The target, an Asp23/Gls24 family envelope stress response protein from Actinomycetes: MAELAELIAQAVLAHPAVHRLDGGEFGVVASPLPGRRVLGVLAEGPGSPVEIAVVLLLGHPIPEVVEQLRERVKAVAGTVPVDITVADLVVAEPA

The starting design, a 63-residue minibinder: SSDRWKLIIPRVKSAKEALKILKEALPGVPMREENGKVIIYNFPDARIYRVIFDGGKVEIIVE

Structure prediction before any mutation:
């Protein structure tokens, strides 16, 4: 059985521009779960605002990525406010 | 309430580097480098911060 924050994390990580989840500017964007912690998603429960923090790959226009991430989060969490921190931009490494 | 986002790019080495990154990340947003800073024009609905030239960070908040 998946927790809300884990479902959000999976949806965010599936976006092709997302390099990784991140703890945000002060390391506080995370959701505690039994026996573990979901880094990069702060979601206290249904109907509550969601914050995510990510590192994005350079080469994708950020406003488009942010809009797409909001759509993905709202598909999982409902019509709640979604704040997004892009905590860094990185270049994709060659294979 | 309004959805917002922000962009932080830590350890940017120069305003020229910041400009290069930002032009790619924010296509169609008018900007220029001037006196070791990046100046952004006509970025609607955003509070725009500065680029700290001496290895500082970029911070942009869009509300």
């Amino acid at each position: 059985m998946a927790e809300l924050a884990e479902l959000i994390a999976q949806a965010v990580l599936a976006h092709p521009a997302v390099h990784r989840l991140d703890g945000g500017e002060f390391g506080v964007v995370a959701s505690p779960l039994p026996g573990r912690r979901v880094l990069g998603v702060l979601a206290e429960g249904p109907g509550s605002p969601v914050e995510i923090a990510v590192v994005l790959l350079l080469g994708h226009p950020i406003p488009e990525v942010v809009e797409q991430l909001r759509e993905r989060v709202k598909a999982v969490a409902g019509t709640v406010p979604v704040d997004i921190t892009v905590a860094d931009l990185v270049v994709a490494e060659p294979a | 309430s309004s959805d917002r986002w922000k962009l932080i790019i830590p350890r940017v080495k120069s305003a020229k580097e910041a400009l290069k990154i930002l032009k790619e990340a924010l296509p169609g947003v008018p900007m220029r480098e001037e006196n070791g800073k990046v100046i952004i024009y006509n970025f609607p609905d955003a509070r725009i911060y500065r680029v700290i030239f001496d290895g500082g960070k970029v911070e942009i908040i869009v509300e």

The site centred on a target strand, whose I84 and V86 paired backbone to backbone with the binder's first strand. Beside it lay a hydrophobic patch formed by target I62, P63, V66, I84, V86 and L89. Charged target residues flanked the site, including R70 and K74 on a helix and E25 on a loop. All structures and binding changes here were predicted by a computational model of the interface, and none was measured.

## Candidate 1

The starting design, as the first working design, received D to P at position 3, K to E at 6, L to K at 7 and I to M at 8. Binder D3 had formed salt bridges with target R70 and K74, and K6 with target E25, while L7 and I8 supplied nonpolar contacts.

Engagement with the target likely faded sharply, and the mutations were dropped. No reliable pose emerged. Placing an acid near target E25 and a charge in the hydrophobic patch may both have hurt.

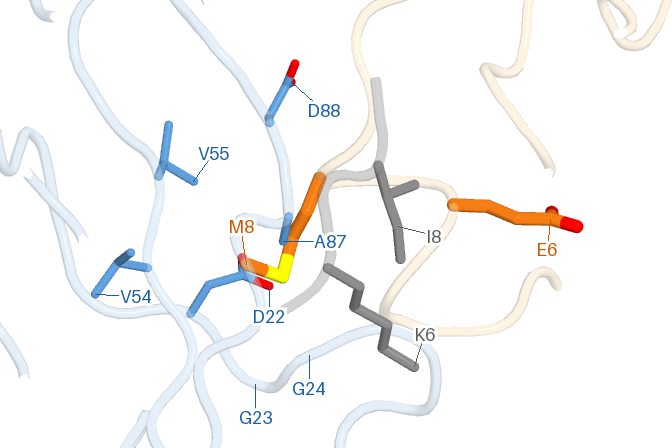
I to M at 8 and K to E at 6, laid onto the earlier pose near target G24, A87 and D88, with old side chains gray, new ones orange and target residues blue. Each close-up shows one of several predicted models, with close polar atoms joined by dashes; the discussion ignores those that don't recur across predictions.

## Candidate 2

The mutations were W to I at position 5 and I to F at 8. Binder W5 had rested on target I62, V66 and I84, and I8 on target E25 and A87.

The model predicted a loss in affinity, so neither was kept. Binder I5 reached only target V66, suggesting poorer coverage of the patch. Binder F8 added target T85 and binder R47 paired with target E67, but the salt bridges to target E25 disappeared.

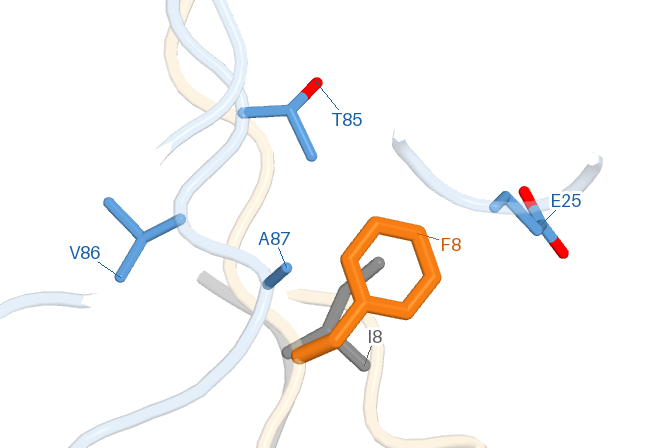
I to F at 8, beside target E25, T85, V86 and A87.

## Candidate 3

R to F at position 4 came with A to Y at 25. The backbone of binder R4 had bonded to target R70, D83 and I84, while A25, on the binder's helix, sat against target I62 and bonded to its backbone.

Predicted binding went far down, and the working design stood. The binder could not be placed with confidence. Tyrosine may have been too large for such a close backbone approach, though it was not tested alone.

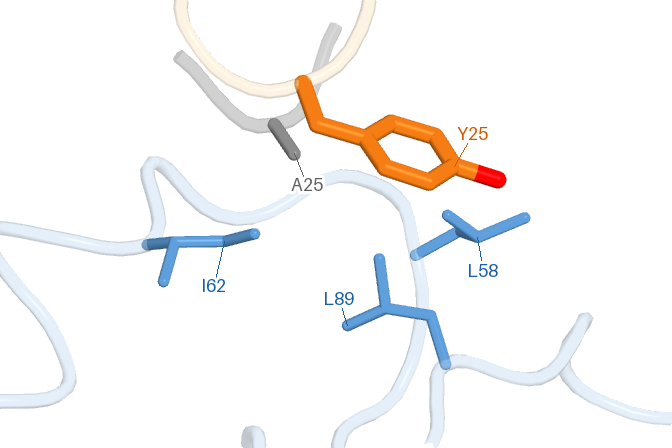
A to Y at 25, near target L58, I62 and L89.

## Candidate 4

This candidate combined D to L at position 3, A to F at 25, P to I at 27 and E to N at 59. Binder D3 had paired with target R70 and K74, A25 and P27 had touched target I62 and P61 respectively, and E59 lay near target E25.

The modelled hold was much looser, and the set was discarded. With no dependable pose, one can only infer that lost salt bridges or crowding outweighed any relief of repulsion between the acids.

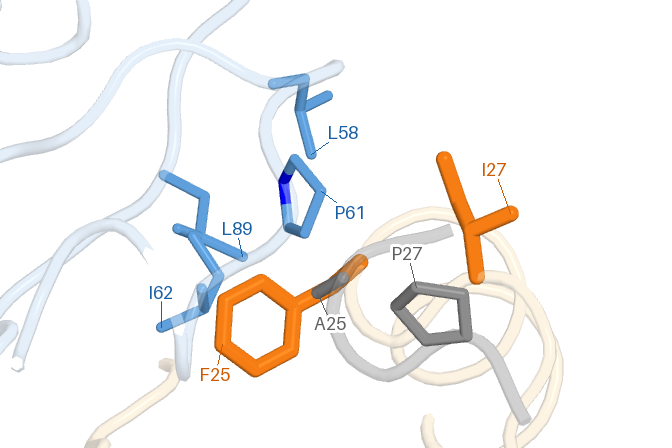
A to F at 25 and P to I at 27, near target L58, P61, I62 and L89.

## Candidate 5

S to P at position 2 accompanied I to V at 9. Binder S2 had grazed target D83, and I9 had leaned on target L89.

Engagement likely remained about steady, and the working design was retained. Binder P2 made no lasting contact, while V9 still reached target L89, so the shorter hydrophobic side chain apparently sufficed.

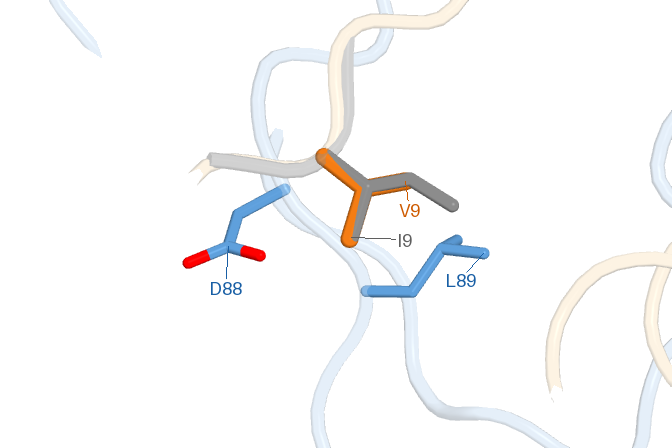
I to V at 9, beside target D88 and L89.

## Candidate 6

The mutations were D to P at position 3, L to S at 7, P to Q at 10 and K to R at 57. Binder D3 and K57 had made salt bridges, L7 had touched target I62, V86 and L89, and P10 had met target D88.

A large loss in affinity was computed, and the candidate was set aside. Its pose was uncertain, but removing the acid at 3 and the hydrophobic side chain at 7 were plausible costs.

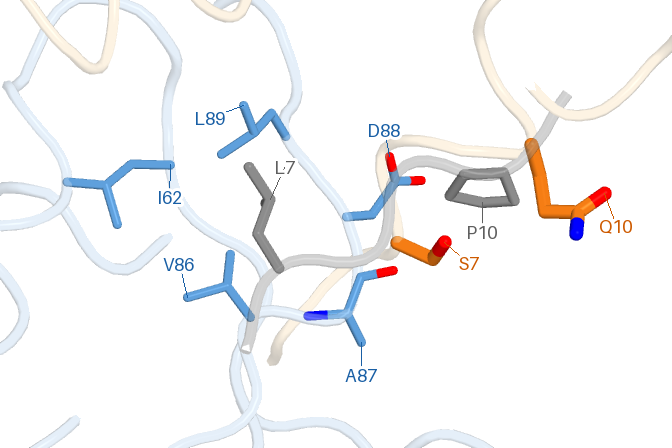
L to S at 7 and P to Q at 10, laid onto the earlier pose near target I62, V86, D88 and L89.

## Candidate 7

D to K at position 54 was paired with K to R at 57. Binder D54 had no consistent target contact, whereas K57 had formed a salt bridge with target E25.

Predicted binding went up greatly, and this became the working design. Binder R57 kept the bridge, and K54 found no steady partner. Binder W5 gained target P63, while L7 lost target I62 and I8 lost its backbone bond to target D88. Arginine's broad charged group or the more positive overall charge may have suited this acidic target, but the contacts did not explain so large a gain.

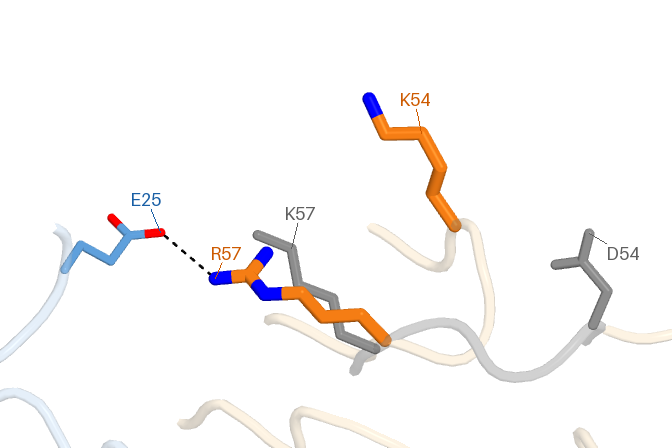
K to R at 57 and D to K at 54, with target E25.

## Candidate 8

The new working design received L to W at position 7 and A to W at 25. Binder L7 had touched target V86 and L89, and A25 had bonded to the backbone of target I62.

The expected hold was far looser, and both were rejected. No trustworthy pose was found, perhaps because the bulky rings could not fit where the chains came close.

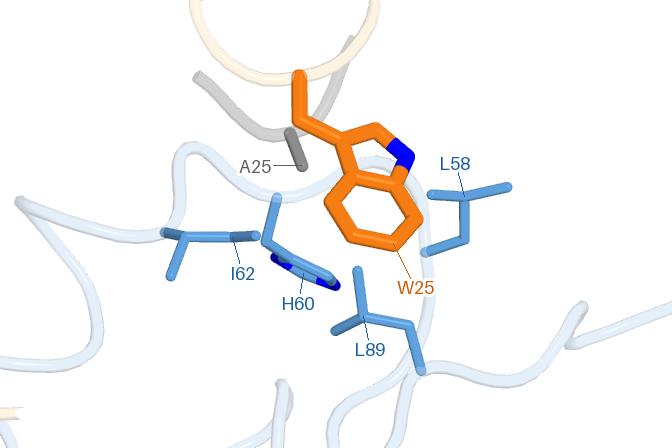
A to W at 25, near target L58, H60, I62 and L89.

## Candidate 9

The binder's first strand took W to H at position 5, K to H at 6, I to V at 8 and I to L at 9. Binder W5 had covered the hydrophobic patch, K6 and I8 had contacted target E25, and I9 had met target L89.

Engagement likely weakened greatly, and nothing was carried forward. The pose was unresolved. Histidine is smaller and more polar than tryptophan and, unlike lysine, mostly uncharged, so both packing and charge pairing may have suffered.

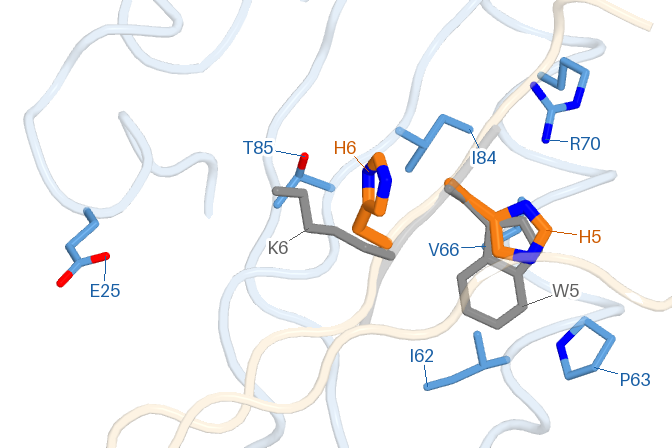
W to H at 5 and K to H at 6, near target E25, I62, P63, V66 and I84.

## Candidate 10

R to Q at position 4 came with R to P at 57. Binder R4 had bonded through its backbone to target R70 and I84, and R57 had paired with target E25.

The prediction was a large loss in affinity, leaving the working design unchanged. Binder Q4 preserved the strand pairing, but P57 lost the salt bridge and I9 left target L89. Proline removed a charge and may also have distorted its own strand.

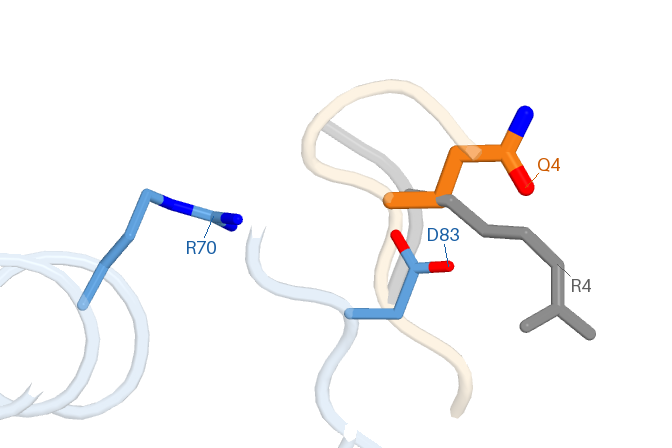
R to Q at 4, beside target R70 and D83.

## Candidate 11

The mutations were I to R at position 8 and P to D at 10. Binder I8 had lain against target E25 and A87, and P10 against target D88.

Computed binding fell steeply, and the pair was dropped. Binder R8 gained a salt bridge to target E25 but lost target A87, D10 made no stable contact, and W5 lost target P63. The new bridge apparently could not offset lost packing and possible repulsion from target D88.

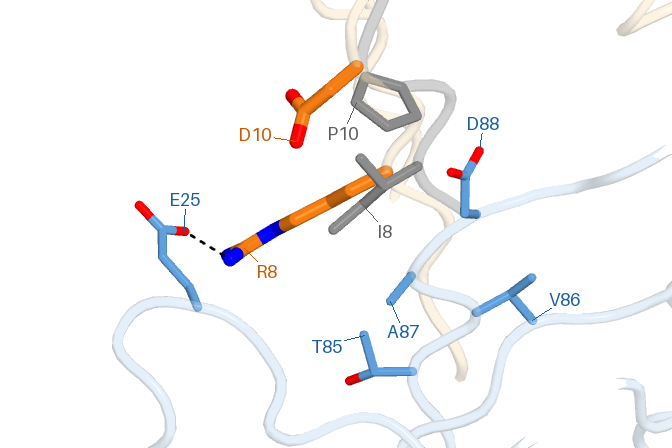
I to R at 8 and P to D at 10, beside target E25, A87 and D88.

## Candidate 12

K to N at position 6 was combined with R to K at 57. Both old residues had formed salt bridges with target E25.

The modelled hold loosened greatly, so both old residues stayed. Binder N6 kept the strand pairing and hydrogen-bonded to target T85, but neither new residue bridged to target E25. Binder L7 regained target I62, while W5 lost target P63 and I9 lost target L89. A neutral hydrogen bond seemed a poor substitute for the charge pairing.

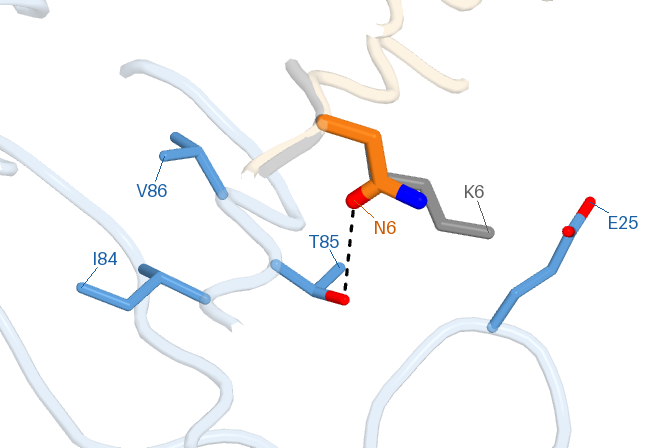
K to N at 6, beside target E25, I84, T85 and V86.

## Candidate 13

This candidate carried S to P at position 2, I to V at 9, D to G at 45 and I to Y at 48. Binder S2 had brushed target P81 and D83, I9 had rested on target L89, and the others had no regular target contact.

Engagement likely intensified, and all four mutations entered the working design. Binder P2 and V9 only grazed target D83 and L89 respectively, G45 and Y48 made no lasting contact, and E24 lost its hydrogen bond to target G59. These contacts did not explain the gain. The first two mutations had been neutral together in candidate 5, which hinted at an indirect effect of the others, although the background differed.

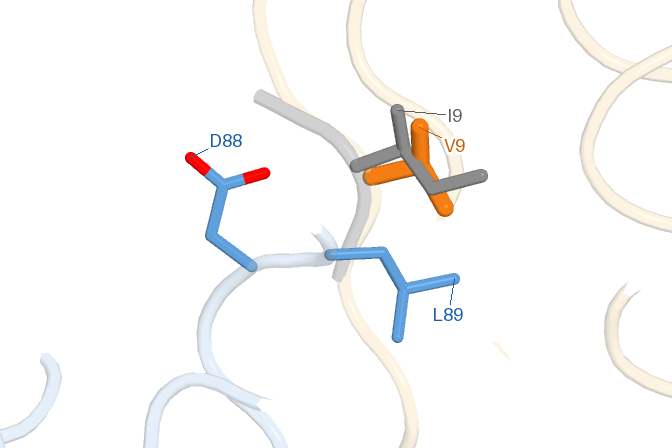
I to V at 9, with target D88 and L89.

## Candidate 14

I to L at position 8 accompanied I to V at 21. Binder I8 had contacted target E25 and A87, while I21 had lightly touched target L58 and L89.

A large loss in affinity was predicted, and neither was adopted. Both new residues kept the old contacts, and binder R57 additionally pressed against target E25, leaving no evident cause. Isoleucine's branching may have favored the strand at 8, or its bulk supported the fold at 21.

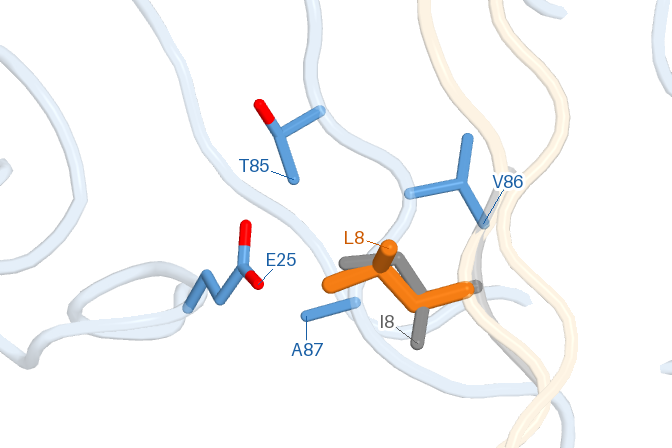
I to L at 8, beside target E25, T85, V86 and A87.

## Candidate 15

The mutations were D to Y at position 3, R to S at 4, I to F at 8 and A to Y at 25. Binder D3 had paired with target R70 and K74, and the others had made backbone bonds to target I84, V86 and I62 respectively.

Expected binding dropped sharply, and the working design stood. The model settled on no clear pose, as with every earlier candidate that removed the acid at 3 or put a ring at 25. Either could have contributed.

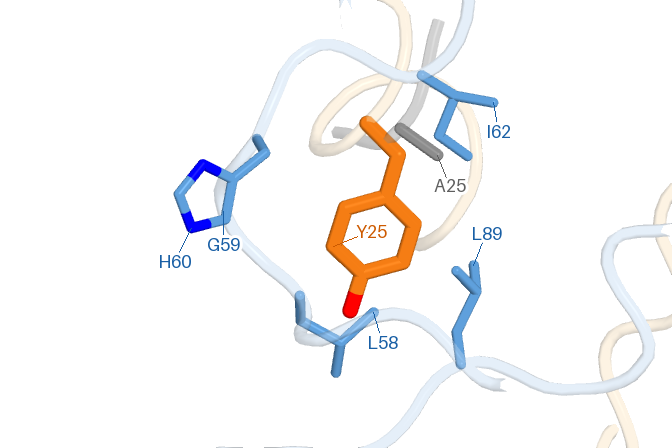
A to Y at 25, near target L58, G59, H60, I62 and L89.

## Candidate 16

R to M at position 4 came with F to Y at 43. The backbone of binder R4 had bonded to target D83 and I84, and F43 had skimmed target P63.

The predicted hold was looser, and both were discarded. Binder M4 kept those bonds, added one to target R70 and lay against target D83, while Y43 still skimmed target P63. The contacts did not account for the loss, though reduced positive charge might have mattered.

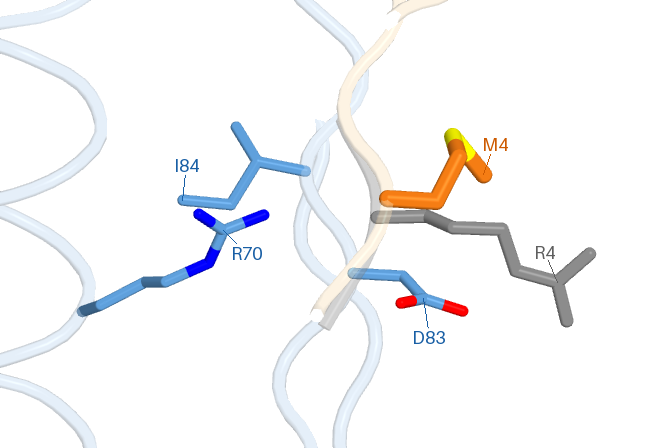
R to M at 4, beside target R70, D83 and I84.

## Candidate 17

This candidate combined L to E at position 7, P to F at 27, F to M at 43 and E to L at 59. Binder L7 had touched target V86 and L89, P27 had met target P61, F43 had brushed target P63, and E59 lay near target E25.

Engagement likely faded greatly, and the set was rejected. No convincing pose remained. An acid facing the hydrophobic patch was a plausible cause, but was not isolated.

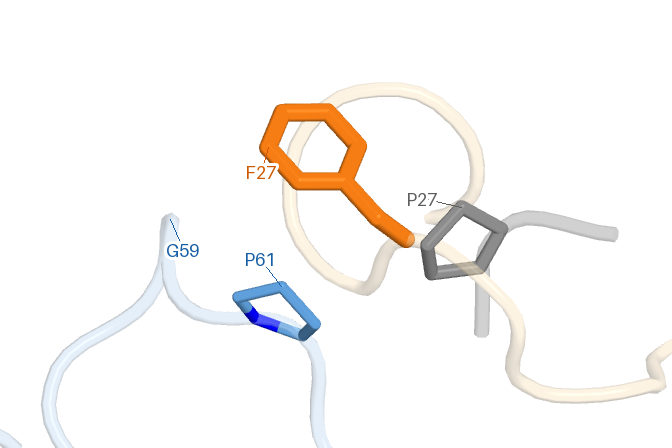
P to F at 27, near target G59 and P61.

## The final design and its interface

The best design overall was candidate 13: SPDRWKLIVPRVKSAKEALKILKEALPGVPMREENGKVIIYNFPGARYYRVIFKGGRVEIIVE

It carried S to P at position 2, I to V at 9, D to G at 45, I to Y at 48, D to K at 54 and K to R at 57. Its interface was modelled with confidence, and its predicted binding was far better than that of the start.

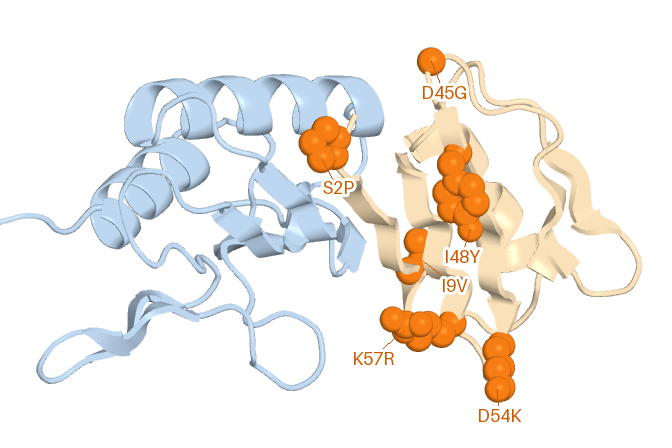
The whole final complex, with the target pale blue, the binder pale orange and side chains that differ from the start as orange spheres.

The predictions favored a binder strand paired with target I84 and V86. Along it, they favored a large hydrophobic W5 over target I62, P63, V66 and I84, an aliphatic L7 against target V86 and L89, and a branched I8 beside target A87. Nearby, a small binder A25 bonded to the backbone of target I62, and binder P10 and P27 rested on target D88 and P61. The favored charges were an acid at binder position 3, facing target R70 and K74, and the basic K6 and R57, facing target E25.

The predictions disfavored aromatic rings at binder position 25, polar or oversized residues at 7, replacements for W5 or I8, and loss of the salt bridges. These lessons remained inferences, since every candidate changed several residues. Overall, the predictions favored leaving binder positions 3 to 8 intact and varying the residues around them.